Nanobody mutations along a helix of a bacterial DNA-binding domain

An arginine sits among leucines, serines and a tryptophan on the helical face examined here, offering both a positive charge and a long stem to pack against. The target was a DNA-binding domain-containing protein from Pseudomonadota, possibly one domain of it, and the binder was a nanobody.

Target: MVEIEPAVADLAPTADQLTPYDEARLRLYLRLLDAEAEGADWREVARIVLKRDPAREPGRSRLCWSTHLSRARWIAGRCFGEAISPGTRKSRRK

Starting nanobody: DVQLVESGGGLVQAGGSLRLSCAASGFTFSDYAMYWGRQAPGKGREWVSGIDADDGSTAYASSVKGRFTISRDNAKNTLYLQMNNLKPEDTALYYCVKDNYDSSTGRYVSSSLFYWGQGTQVTVSS

Here is the predicted structure of the unmutated complex.
Amino acid sequence: MVEIEPAVADLAPTADQLTPYDEARLRLYLRLLDAEAEGADWREVARIVLKRDPAREPGRSRLCWSTHLSRARWIAGRCFGEAISPGTRKSRRK
Amino acid sequence: DVQLVESGGGLVQAGGSLRLSCAASGFTFSDYAMYWGRQAPGKGREWVSGIDADDGSTAYASSVKGRFTISRDNAKNTLYLQMNNLKPEDTALYYCVKDNYDSSTGRYVSSSLFYWGQGTQVTVSS
Repeated sequence: MVEIEPAVADLAPTADQLTPYDEARLRLYLRLLDAEAEGADWREVARIVLKRDPAREPGRSRLCWSTHLSRARWIAGRCFGEAISPGTRKSRRK
Repeated sequence: DVQLVESGGGLVQAGGSLRLSCAASGFTFSDYAMYWGRQAPGKGREWVSGIDADDGSTAYASSVKGRFTISRDNAKNTLYLQMNNLKPEDTALYYCVKDNYDSSTGRYVSSSLFYWGQGTQVTVSS
């Protein structure tokens, strides 16, 4: 079965709340984090996960990857820790 | 210490132009992708534009494509945003932003993924 993925913007959201864009792409964000943990080359990640063409548009693809990776990390931190939540931070560790 | 100092904001009539500048120091400017971000009143931040360090490729938010042009001058450690055909909805605090990703090492140089400047205000009157 073929699954249709939503289109990926050139630049990810930076809002301090989850957006509808984010909610539609949670799997994409998880794939970015998994690829980062494995040390994958950003060009392969941009091509496979973000559906970009880094051979044809390398800089544009990298900006897309960088902003979406940043968003993925923010989302992951929001789900697991208070250190990223802006309303609760004393940065008290553990 | 990384410093990003934005300038060039101001009050302008709809249809007008402004050029924003960002003086960067405390890092090797030419090694890092740079961005402009903005925050309109009552809204969250959004990316406006980005420019890559290696090949100088650019990306733009759809709302500004064709009107705004990001550029950089690595000899002067300066990032620019040329803003043409300004609209009232472009009213925002505009931030210079440094990507902390070092592509040569494949690692971030900071626990924060981006460093945001203090911003320069752009107000577009109708």

Every structure and mutational effect here came from computation, with nothing measured. Numbering is sequential along each chain, without an antibody scheme.

That arginine, target R62, began in salt bridges with nanobody D52 and D99. Nanobody CDR2 covered target G59, CDR3 followed the helix toward R73, and framework W47 lay against the target loop around L11. Each set of mutations went into the best sequence so far, the working design. Mutated positions always belong to the nanobody.

D52R/Y101R yielded a binder predicted to grip far less firmly than the working design, with no reliable placement on the target. D52 in CDR2 had paired with target R62, while Y101 in CDR3 had packed against R62 and W65. Putting positive charges beside that arginine plausibly caused repulsion, though neither mutation was tested alone.

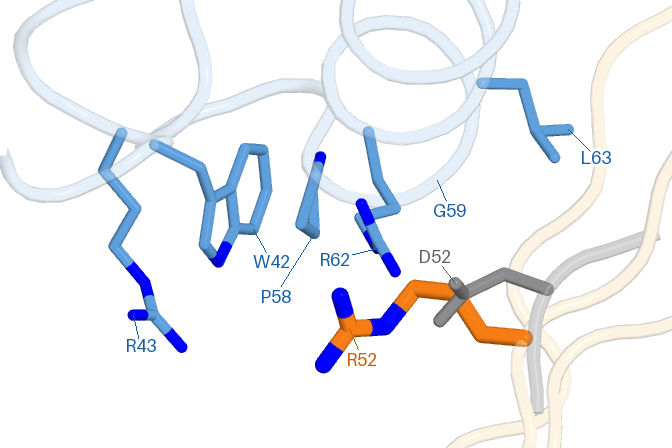
D52R near target G59, R62 and L63, with the old side chain gray, the new one orange and target residues blue. These views use one predicted model apiece and draw its polar contacts as dashes; the discussion ignores those that don't recur across predictions.

Y35V/I51Y/Y101M/Y108T greatly weakened predicted binding and left the docking uncertain. Y35 in CDR1 had rested on target L63 and T67, Y108 in CDR3 on L69, and I51 in CDR2 had only grazed L63. Replacing the tyrosines at 35, 101 and 108 probably removed too much broad packing surface.

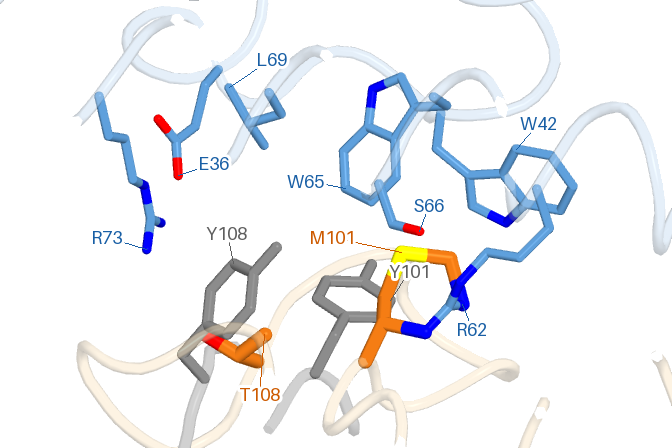
Y101M and Y108T with target R62, W65 and L69.

Once A33T/Y35R was made, the binder was expected to hold much more loosely, and no dependable complex emerged. A33 in CDR1 had just brushed target R62 and L63. Threonine added bulk there, while arginine put a charge where the Y35 ring had covered L63 and T67, likely a poor match for that largely nonpolar patch.

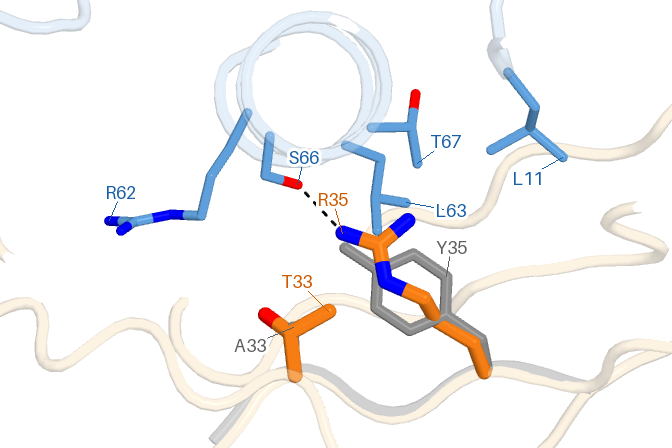
Y35R and A33T with target R62, L63 and T67.

D55G/S57M/Y101L/Y108H made a far worse binder in the prediction, without a settled orientation. In CDR2, D55 had hydrogen-bonded to the backbone of target G59, and S57 had packed on that residue. Glycine removed the bonding side chain, methionine needed more room, and leucine offered target R62 and W65 no ring. Any of these, or the smaller ring at 108, could have contributed.

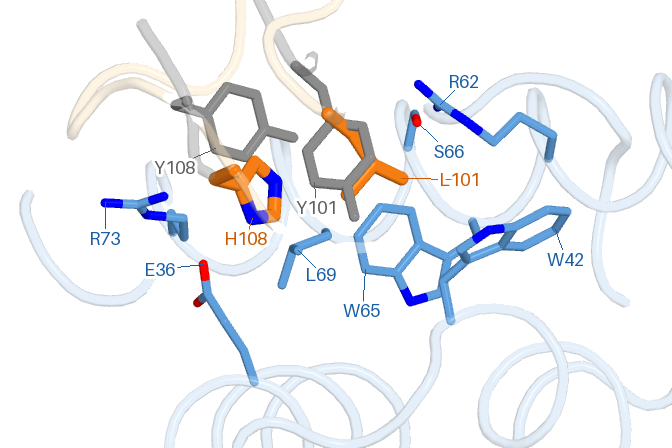
Y101L and Y108H with target R62, W65 and L69.

With G50I/T58Q, predicted engagement fell far below that of the working design, and the binding mode was unresolved. Both CDR2 residues had lightly touched target L63, with T58 also near R60. Such faint contacts explained little, although a branched side chain in place of glycine may have crowded the helix.

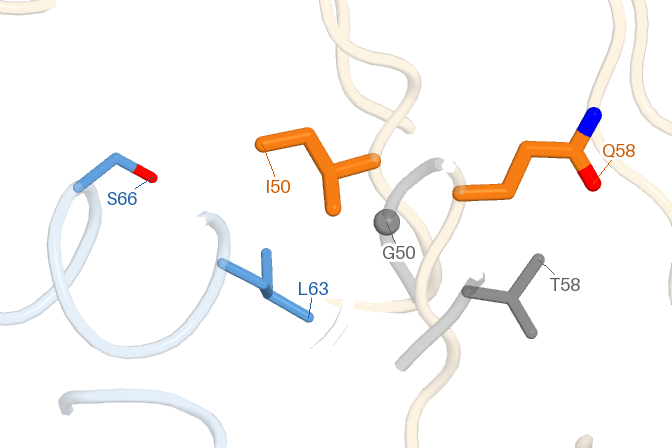
G50I and T58Q near target L63 and S66.

I51M/Y108D yielded a binder modelled to grip less firmly. M51 skimmed target L63 just as isoleucine had. D108 gained a salt bridge to target R73, but gave up the tyrosine's packing on L69 and sat near the negatively charged E36. The new ion pair apparently did not cover those costs.

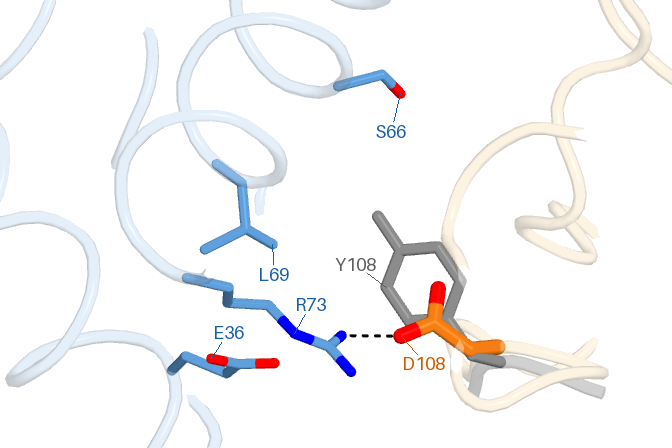
Y108D among target E36, L69 and R73.

D99T/F114P sharply weakened computed binding, leaving no trustworthy arrangement. In CDR3, D99 had bridged to target R62 and hydrogen-bonded to S66, while F114 had lain across S66, T67 and S70. Threonine lacks the charge, and proline replaces a broad ring with a backbone constraint, so both were plausible culprits.

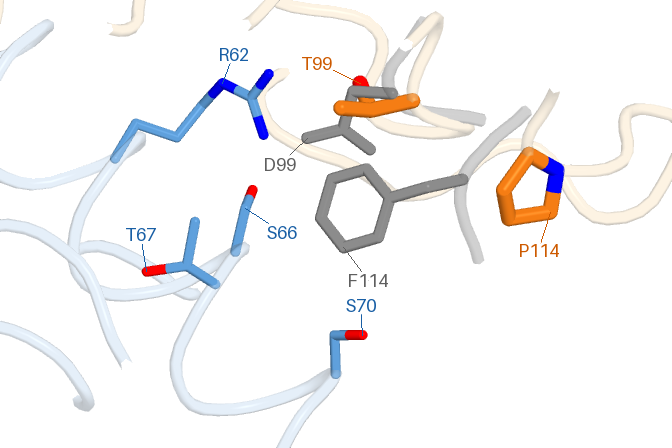
F114P and D99T overlaid on the earlier pose, with target R62, S66, T67 and S70.

After G50S/I51M/D52L/Y108Q, the binder was expected to hold about as tightly as the working design, but it docked differently. S50 now packed on target G59, M51 left L63, and L52 traded G59 and the R62 salt bridge for P58. Q108 hydrogen-bonded to R62 instead of packing on L69. The tie therefore said little about how these mutations suited the original pose, and they were not kept.

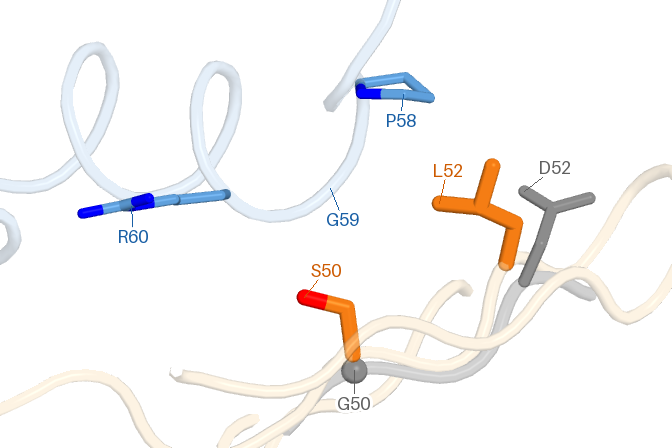
D52L and G50S near target P58, G59 and R60, with the old binder overlaid on the new pose.

A33D/D52Y/S57A/F114L gave a much worse predicted binder whose position could not be pinned down. It added a charge near target L63, exchanged the acid beside R62 for a bulky ring, removed a hydroxyl by G59, and shrank the cover over S66, T67 and S70. These effects could not be separated.

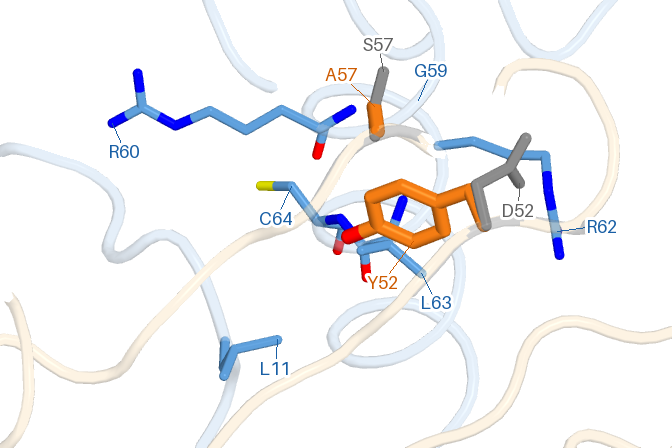
D52Y and S57A overlaid on the earlier pose, with target G59, R60, R62 and L63.

T58V/Y101W raised predicted engagement greatly and became the working design. V58 stayed at the fringe of target R60 and L63, as threonine had. W101 kept the tyrosine's packing on target R62 and W65 and also reached W42, while nanobody Y108 gained packing on W65. The larger ring, well suited to lying against arginine and tryptophan, was the likelier cause, though it was not isolated.

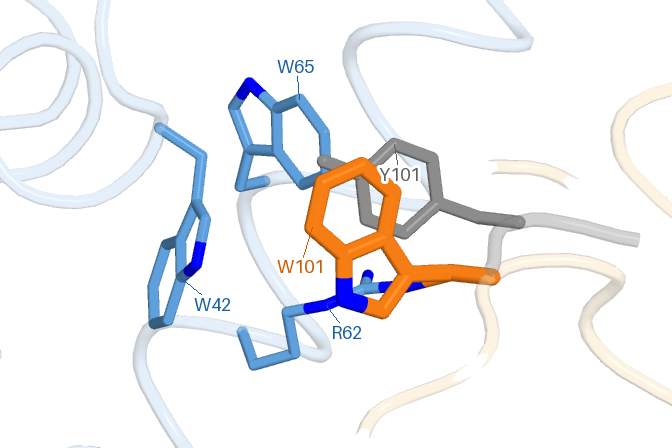
Y101W with target W42, R62 and W65.

G50K/D55T yielded a binder predicted to grip far less firmly than the new working design, with no clear docking. G50 had been close to target L11 and L63, an awkward place for a long, charged lysine. Threonine may also have failed to reproduce the hydrogen bond from D55 to the target G59 backbone.

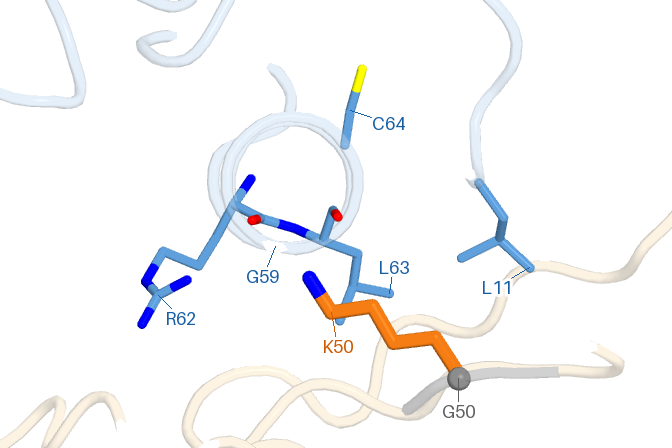
G50K overlaid on the earlier pose, with target L11, R62 and L63.

G50S/L113N strongly weakened modelled binding, and the complex was poorly defined. L113 in CDR3 had packed against target L69, S70 and R73, where a polar asparagine would be a poor substitute. G50S had appeared in the earlier tie, but in another pose, so it could not be assumed harmless.

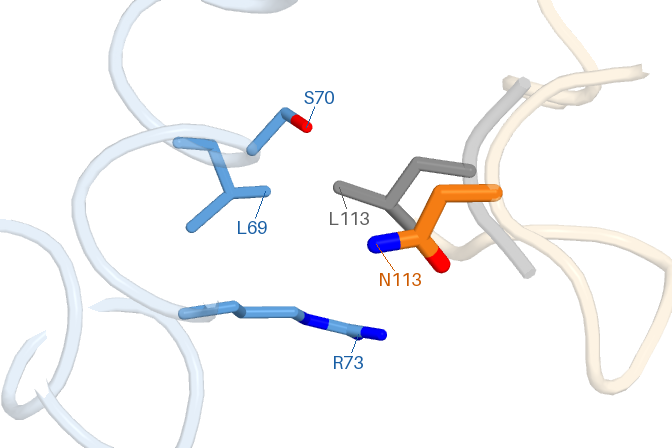
L113N overlaid on the earlier pose, with target L69, S70 and R73.

Once V58I/S111P was made, the binder was expected to hold more tightly, and both mutations were carried forward. I58 remained marginal to target R60 and L63. In CDR3, the backbone hydrogen bond from S111 to target R73 gave way to a light touch from proline, and framework R45 and E46 lost their backbone bonds to target T14. The contacts did not explain the gain, although proline may have stiffened the loop.

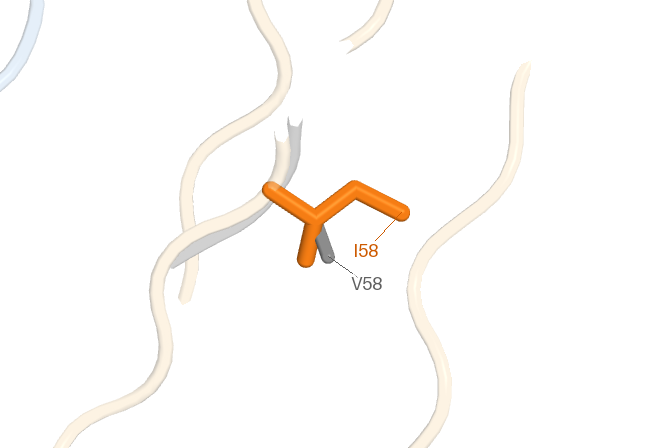
V58I, with no target residue close enough to be drawn.

Y35L/G50Q/I51L/S57T produced a far worse binder by prediction, with no convincing fit. Y35 had by then spanned target L11, L63 and T67, which leucine might not manage. Glutamine added bulk near L11 and L63, threonine added a branch against G59 and R60, and the change at 51 affected only a glancing contact with L63.

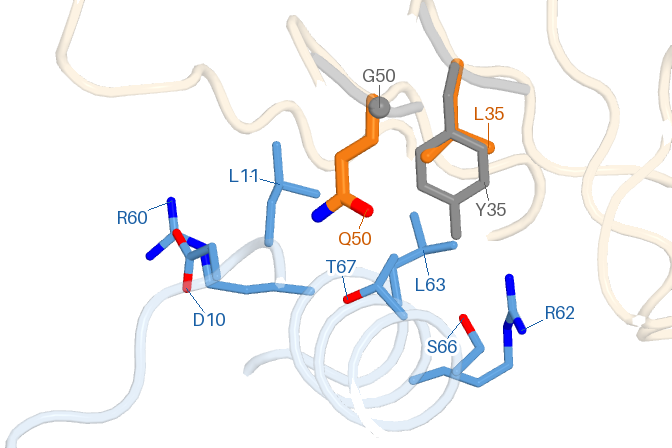
Y35L and G50Q with target L11, L63 and T67.

D31S/N100S/T105I/L113I improved predicted engagement and became the working design. Position 31 in CDR1 and positions 100 and 105 in CDR3 made no lasting target contact before or after, and I113 covered target L69, S70 and R73 as leucine had. Elsewhere, nanobody Y108 gained hydrogen bonds to target R62, W65 and S66, while D52 lost its salt bridge and both W101 and Y108 stopped packing on W65. A subtle resettling of CDR3 may have helped, but no single mutation could be credited.

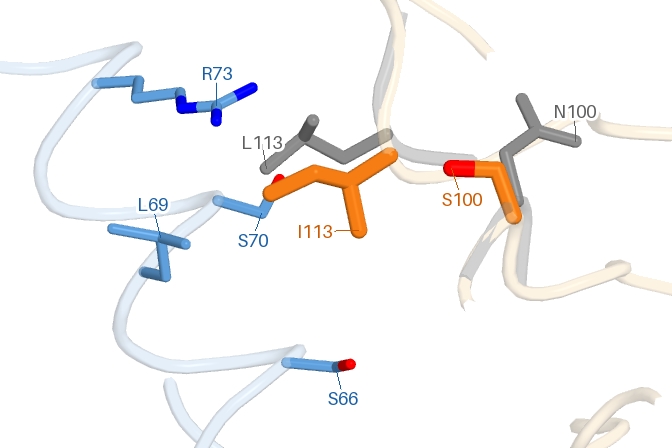
L113I and N100S with target S66, L69, S70 and R73.

G50R/I58E yielded a binder computed to grip much less firmly, without a credible pose. Both positions had lain at the edge of target L63. Charges beside that leucine were probably unwelcome, and arginine would also need space that glycine had not.

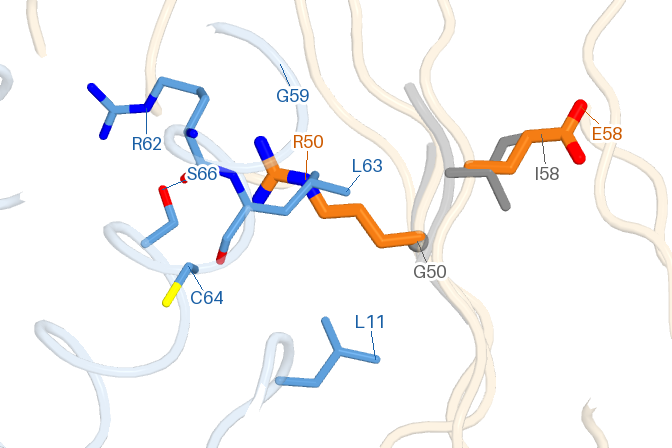
G50R and I58E overlaid on the earlier pose, with target L11, R62 and L63.

The best design overall carried D31S/T58I/N100S/Y101W/T105I/S111P/L113I. It had a confidently modelled interface and was predicted to bind far better than the starting nanobody.

Final nanobody: DVQLVESGGGLVQAGGSLRLSCAASGFTFSSYAMYWGRQAPGKGREWVSGIDADDGSIAYASSVKGRFTISRDNAKNTLYLQMNNLKPEDTALYYCVKDSWDSSIGRYVSPSIFYWGQGTQVTVSS

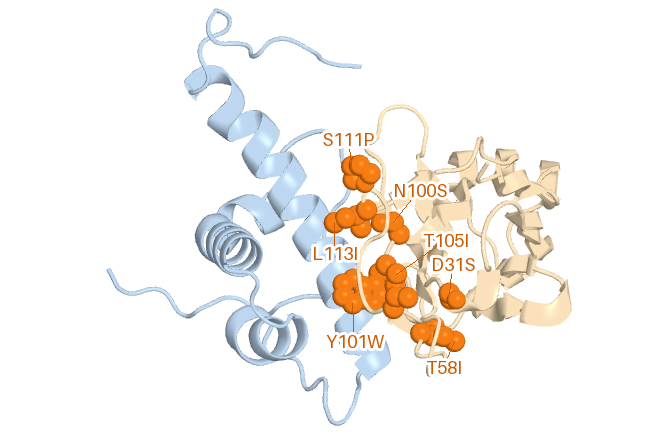
The final complex, with the target pale blue, the nanobody pale orange and side chains that differ from the start as orange spheres.

For this target, the predictions favored aromatic and nonpolar cover along the helix. That meant tryptophan at nanobody 101 against target W42 and R62, Y35 over L11, L63 and T67, F114 over S66, T67 and S70, and isoleucine or leucine at 113 against L69, S70 and R73. Y108 supplied both packing on L69 and hydrogen bonds, while framework W47, never mutated, covered the loop at L11 and T14.

Small polar residues completed the modelled interface, with nanobody D99 bonding to target S66 and D52, D55 and S57 gathered around G59. Salt bridges to R62 were absent from the final model and did not appear essential. The predictions favored keeping glycine at 50, a nonpolar residue at 58 and proline at 111, and avoiding added positive charge near R62, charge or bulk against L63, and the loss of the aromatic rings. Because mutations always came in groups, these preferences remained inferences about each position.